# Side-chain requirements of a minibinder against S-adenosylhomocysteine hydrolase

A site built largely from loops poses a particular chemical problem: its exposed backbone groups and charged side chains are well solvated, and a binder must compensate for the water it displaces. The site considered here, on S-adenosylhomocysteine hydrolase from Alphaproteobacteria, mixes such groups with scattered hydrophobic residues. All structures and outcomes below are computed predictions, and no binding has been measured.

Target sequence, possibly one domain of the protein: MTQLRRTRTLKERLKTRIRRARGDVFVPRDFADLGEYNSVKRALRQLIVEGEIARLGYGVYARVKTNGLTGRPMLAVRGGFDGAVRQTLSKLKVDWRESDTVRQYNNGRTTQVQANPVFEVQSRFNRKLRYRNLEARFEKPYA

Starting minibinder, 64 residues: DDFDFSRFDNPRQLLQYFQQLLEEARSPRELRRVRRAFDANPPVRRRFSRRQLRRMRRLLRRAQ

Backbone model:
């Protein structure tokens, strides 16, 4: 059925952009071409209510979907919450690397690793990133 | 739908995901579903060493 064309709302435009995006993490500047900053933030808030995205921290949003194992919402991000933090740091142009503990775990050299993701960052990074019971930890690279 | 384990690039990410599922589980039934999904997924076995997978299975059993 061919419908009469109507002007899409800002929220609808953001939803389409988010669904078509290659990345899984978004900041308001990603939508600056669609509307003013406060309007974009308001529309993002509406998309959170609808279950399309979750807010990980100030000005940081990530894709969400229904978890097929539990029926409840989960991050739809490559690499889960750890991946969401990696994408955030890259998007904000923060130089980072895996902590030594995480590298040793991924290499099979230890059985222990912290529950929360830990990243070494070259510059001070003070934006808190959280999802449910997880919080990203940031440390200066030091030997 | 089956969970897509190909979205995890390293064992740390997979461990974190399962730890979060264990934290969020509200029933023994949910815990059993999580365990079954992990055990039944051959692509996970091809991407991670048996040692890494043994650690994940141990964590899942201890949650019971």

Each candidate is made from, and compared with, the best design so far, called the template. Substitutions are always in the binder, and target residues are labelled as such.

## Helix 1 and its surroundings

Candidate 1 combines R7Q, A37M and R51Y. Loop residue R7 forms a salt bridge with target D24 and a backbone hydrogen bond with target G79, A37 in helix 2 rests on target L69, and R51 in helix 4 grazes target G108. The result is a poorer predicted binder. Q7 keeps only the backbone bond, M37 stays on target L69, and Y51 meets target T111. No single substitution can be blamed.

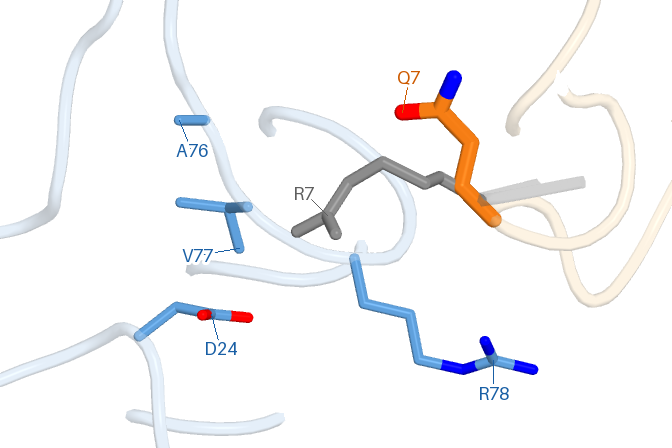
R7Q near target D24 and R78, with the old side chain gray, the new one orange and target residues blue. Only one of the repeated predictions is pictured each time, with dashes for its possible hydrogen bonds; the text counts only contacts that most of the models share.

Candidate 2 makes L15I in helix 1, where leucine lies against target Y105. It is a far poorer predicted binder. I15 touches target Y105 and V113, but binder R12 loses its contact with target V113 and its hydrogen bonds to the backbone of target Q114 and A115. Branching close to the helix backbone may disturb how the nearby arginine is seated.

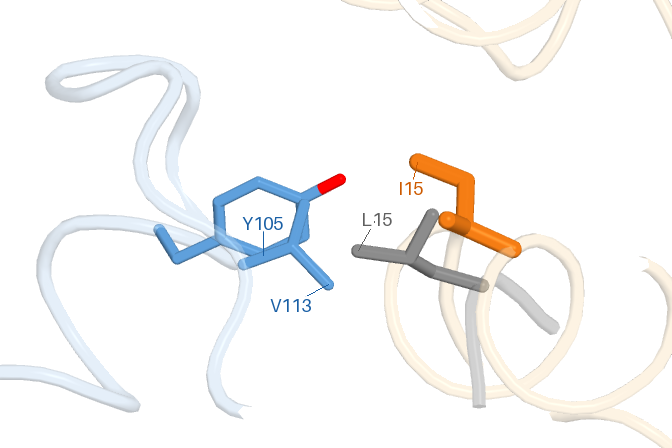
L15I beside target Y105 and V113.

Candidate 3 carries R7E, Q16Y and L21T. R7 engages target D24 and G79, Q16 bonds to the backbone of target D82 and touches target L134, and L21 skims target N67, L69 and T70. This is a much poorer predicted binder, with no reliable placement on the target. Charge repulsion at position 7 or crowding at 16 could contribute.

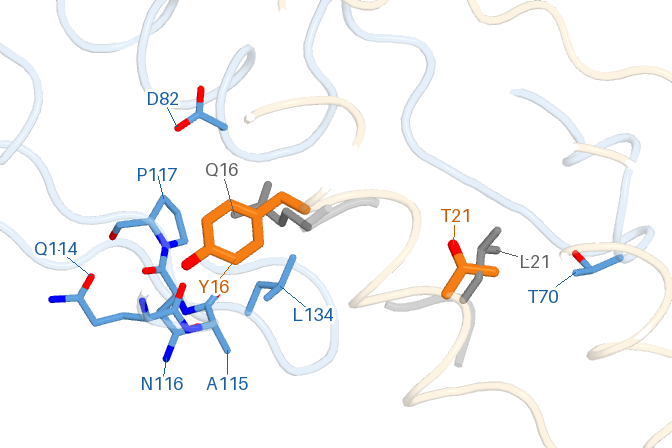
Q16Y and L21T laid onto the template's pose, near target T70, D82 and L134.

Candidate 4, Q13N, shortens a helix 1 side chain that fits against target G79 and D82 and hydrogen-bonds to the latter. The change gives a far poorer predicted binder. N13 still touches target G79 but loses target D82, and the salt bridge from binder D9 to target R78 disappears. The amide apparently needs glutamine's reach.

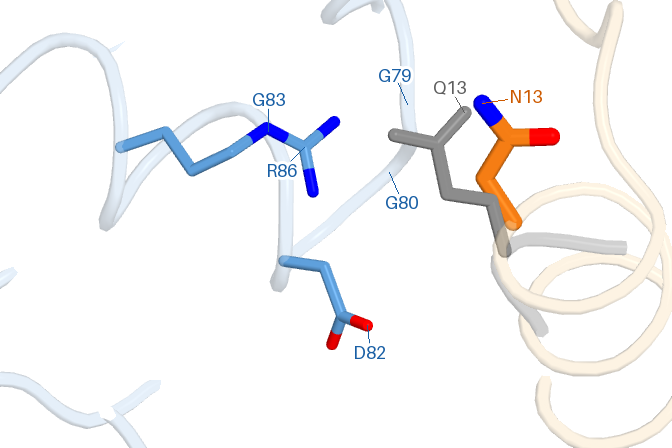
Q13N with target G79, D82 and R86.

Candidate 5 introduces D9Q, E23L and R33Y. D9 pairs with target R78, E23 hydrogen-bonds to target N133, and R33 lies along target L69 and bonds to its backbone. It is a much poorer predicted binder, and its position on the target is uncertain. Removing several polar interactions together is a plausible cause.

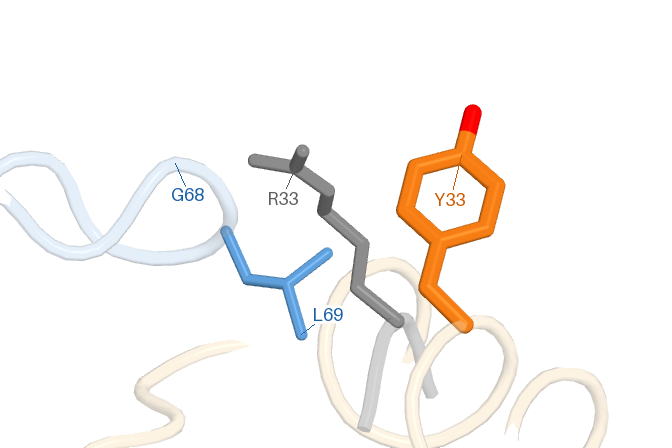
R33Y next to target G68 and L69.

In candidate 6, Q13D places a carboxylate where glutamine bonds to target D82. A far poorer predicted binder results, without a dependable bound arrangement. Aspartate is shorter, cannot donate that hydrogen bond when charged, and probably repels the target's acid.

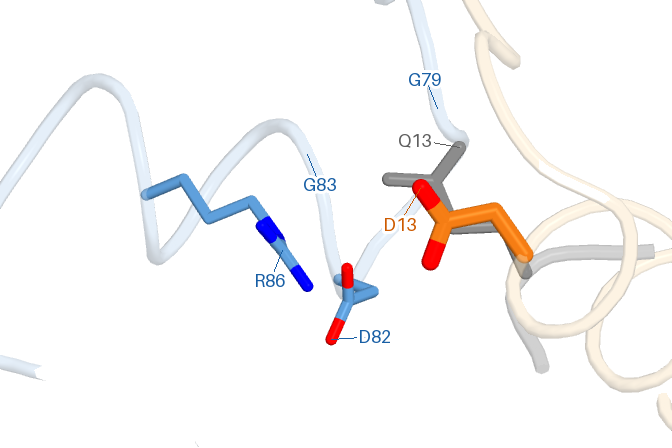
Q13D overlaid on the template's pose, with target G79, D82 and R86.

Candidate 7 uses L15F to put an aromatic ring in place of the leucine touching target Y105. It is a better predicted binder and becomes the template. F15 rests on target V113, while binder Q52 shifts its hydrogen bond from the backbone of target N106 to that of target Y105 and packs against that residue. The flat ring may fill this hydrophobic patch without isoleucine's crowding near the backbone.

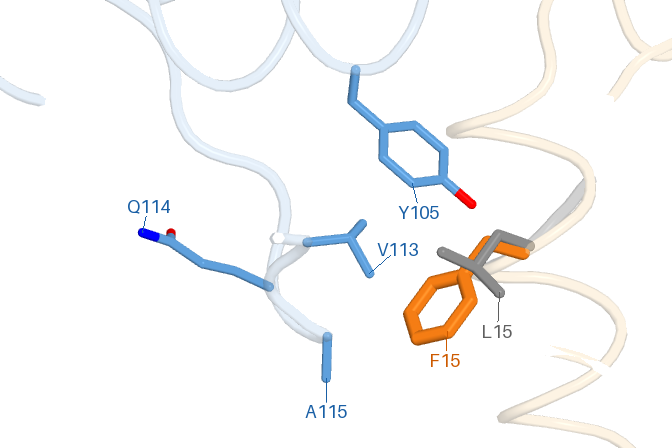
L15F among target Y105, V113, Q114 and A115.

Candidate 8, Q13K, puts a positive charge in place of the amide that contacts target G79 and D82. It is a far poorer predicted binder and cannot be placed with confidence. Together with the asparagine and aspartate results, this suggests that glutamine's length and hydrogen-bonding geometry matter more than a complementary charge.

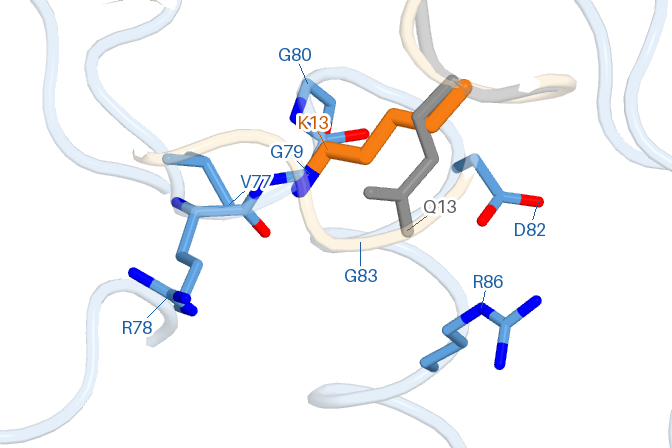
Q13K laid onto the template's pose, near target R78, G79, D82 and R86.

## The binder's loops and adjoining helices

Candidate 9 makes F8E in the N-terminal loop, where the ring covers target G79. This too is a much poorer predicted binder. E8 only brushes target G79 and G80, and binder D2 leaves target G68. Glycine exposes a flat stretch of backbone, which likely suits a ring better than a carboxylate that is costly to desolvate.

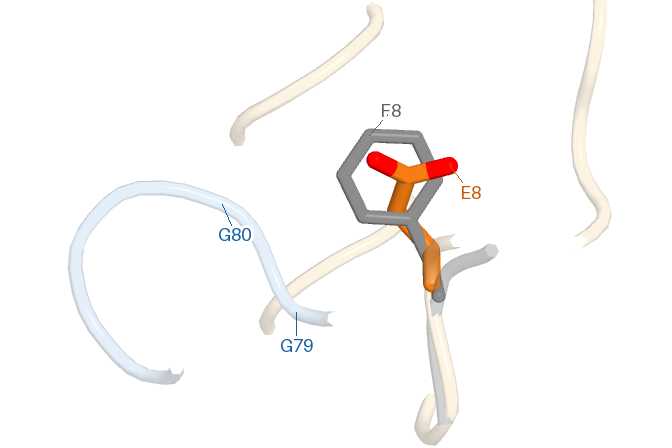
F8E beside target G79 and G80.

Candidate 10 carries R7Y, at a residue whose only contact in this template is the backbone bond to target G79. It is neither a better nor a poorer predicted binder to any clear degree, so the template stays. Y7 keeps that bond and spreads over target K65, M74, A76 and V77. Losses elsewhere, including binder Y17 from target M74 and binder R12 from target V113, may offset the gain.

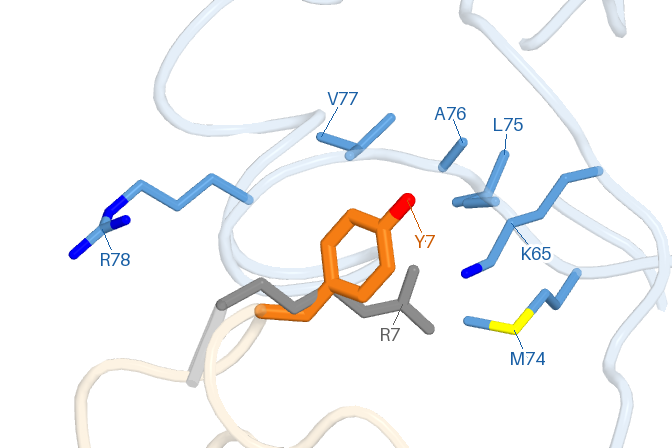
R7Y with target K65, M74, A76 and V77.

Candidate 11 joins D2L, Q13S and F15I. D2 touches target G68, Q13 bonds to target D82, and F15 sits on target V113. The combination is a far poorer predicted binder with no well-defined pose. Earlier single substitutions cast suspicion on positions 13 and 15, leaving the effect of D2L unknown.

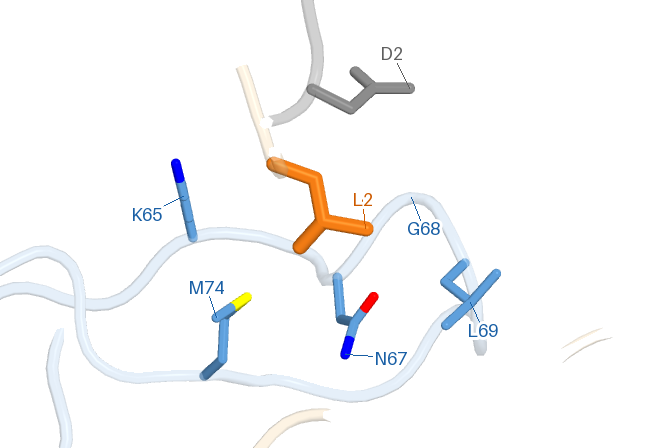
D2L near target N67, G68 and L69.

Candidate 12, S49Q, lengthens a loop residue before helix 4 that scarcely reaches target G108. It proves a much poorer predicted binder. Q49 gains a hydrogen bond to the backbone of target N107, but binder Q52 loses its hold on target T110 and T111. The new bond may come at the expense of a better arrangement along this target loop.

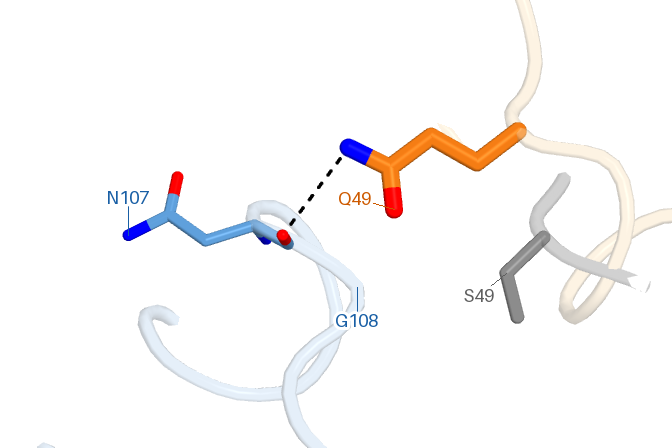
S49Q beside target N107 and G108.

Candidate 13 combines R7D, Q16V and R55A. R7 makes its backbone bond to target G79, Q16 touches target L134, and R55 in helix 4 bonds to the backbone of target T111. This is a better predicted binder, and all three substitutions enter the template. D7 preserves the backbone bond, V16 contacts target A115 and L134, and A55 has no stable partner. Binder R12 gains a salt bridge with target D82 and contact with target P117. A compact nonpolar residue plausibly suits position 16, although its contribution is not isolated.

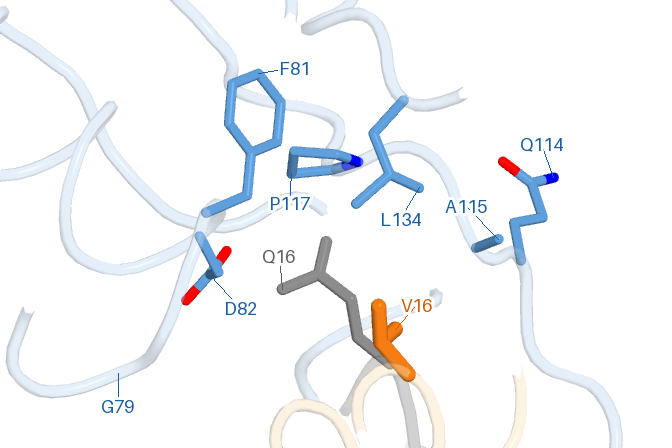
Q16V among target D82, A115, P117 and L134.

## Polar contacts and the helix 2 edge

Candidate 14 introduces D9P, E30Q and R33Y. D9 and E30 form salt bridges with target R78 and R72, respectively, and R33 bonds to the backbone of target L69. It is a far poorer predicted binder. P9 and Y33 retain only packing, and Q30 now bonds to the backbone of target L69. The lost charge pairs are a likely cost, though proline may also reshape the loop.

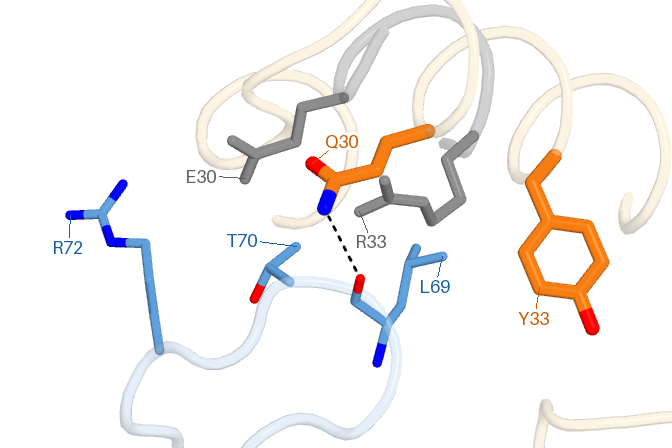
E30Q and R33Y with target L69, T70 and R72.

Candidate 15 makes D9W, Q20M and R33F. D9 pairs with target R78, Q20 bonds to target N133 and touches target L134, and R33 engages target L69. The outcome is a much poorer predicted binder that docks differently. W9 and F33 find no steady partners, while M20 lies against target N67, L69 and M74. The replaced polar groups may help to set the binder's orientation.

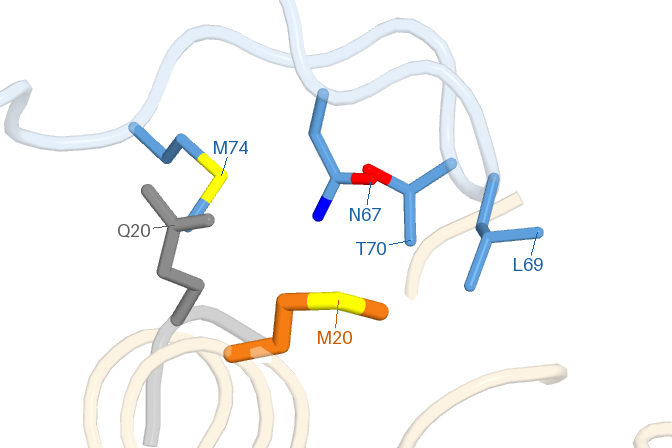
Q20M near target N67, L69 and M74, with the template laid onto the candidate's pose.

Candidate 16, R12Q, alters a helix 1 residue that pairs with target D82, packs against target V102, Y105, V113 and P117, and bonds to the backbone of target Q114, A115 and N116. It is a poorer predicted binder. Of those partners, Q12 keeps only target V102, Y105 and Q114. A shorter, neutral amide presumably cannot span the groups that arginine links.

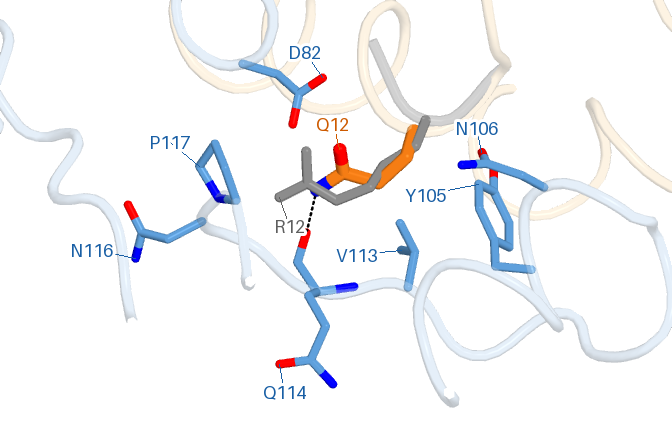
R12Q with target D82, Y105, V113, Q114 and N116.

Candidate 17, A37R, enlarges the helix 2 residue resting on target L69. The substitution yields a poorer predicted binder. R37 touches the same leucine without finding a charged partner, binder Y17 loses its hydrogen bond to target N67, and the backbone of binder S6 gains one to target R78. These small shifts do not clearly explain the result.

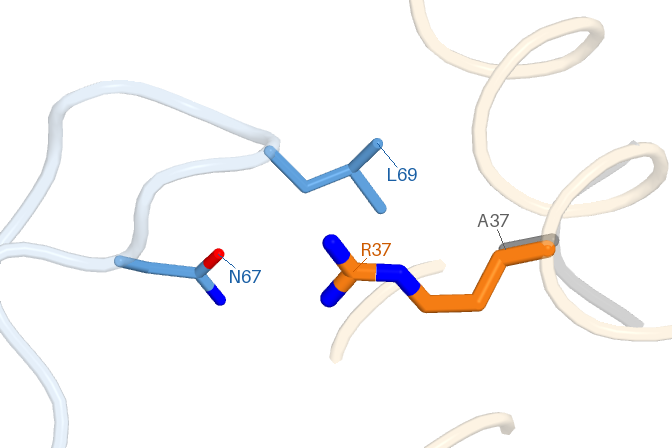
A37R beside target N67 and L69.

Candidate 18 changes three loop residues through D2N, N10K and R26P. D2 touches target G68, N10 touches target N106, and R26 lies against the like-charged target R72. It is a far poorer predicted binder. N2 disengages, K10 stays on target N106, and P26 hardly meets target R72. Binder Q13 and R12 lose hydrogen bonds to target D82 and N116, respectively, suggesting that the loop changes unsettle helix 1.

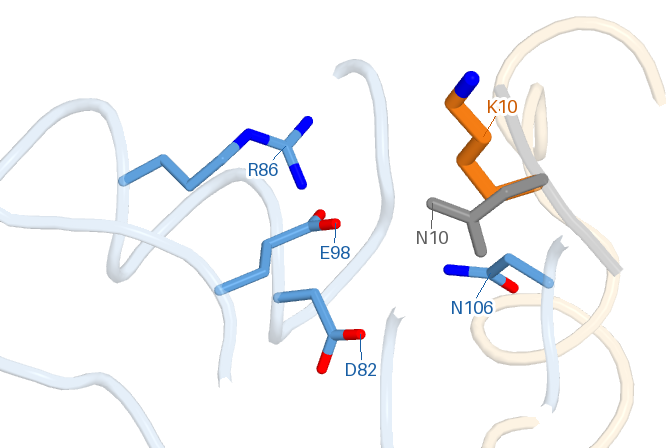
N10K near target D82, R86, E98 and N106.

## What the site favors

The best design overall is candidate 13, which carries R7D, L15F, Q16V and R55A. It is a far better predicted binder than the starting design, and its interface is modelled with confidence.

Final sequence: DDFDFSDFDNPRQLFVYFQQLLEEARSPRELRRVRRAFDANPPVRRRFSRRQLRAMRRLLRRAQ

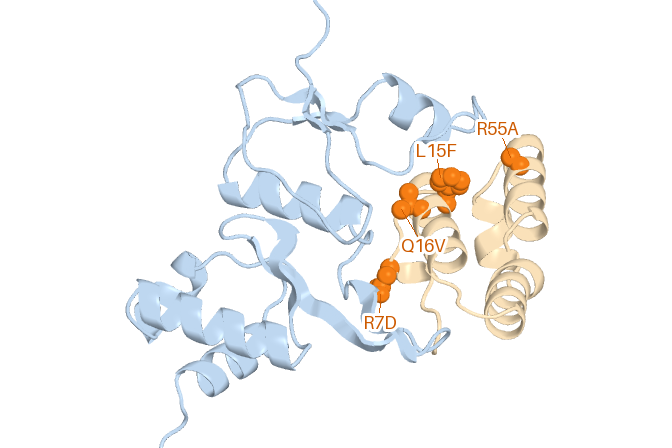
The final complex, with the target pale blue, the binder pale orange and side chains that differ from the start shown as orange spheres.

The predictions favor an interface centered on helix 1 and the loop before it. Position 12 calls for arginine, which links target D82 to the backbone of target Q114 through N116. Position 13 calls for glutamine, also directed at target D82; asparagine, aspartate and lysine each give a far poorer predicted binder. Around this polar core, the preferred residues are nonpolar: F8 over target G79, F15 on target V113 and, less certainly, V16 against target A115 and L134.

At the rim, the predictions favor keeping acids at positions 9 and 30, opposite target R78 and R72, and hydrogen-bonding side chains at 20, 23 and 33, although that evidence comes from combined substitutions. Position 7 bonds through its backbone and accepts varied side chains. The changes to avoid, according to the modelled outcomes, are glutamate at 8, isoleucine at 15, and the longer polar residues tried in place of A37 and S49. An added contact is expected to help mainly when it leaves the existing network intact.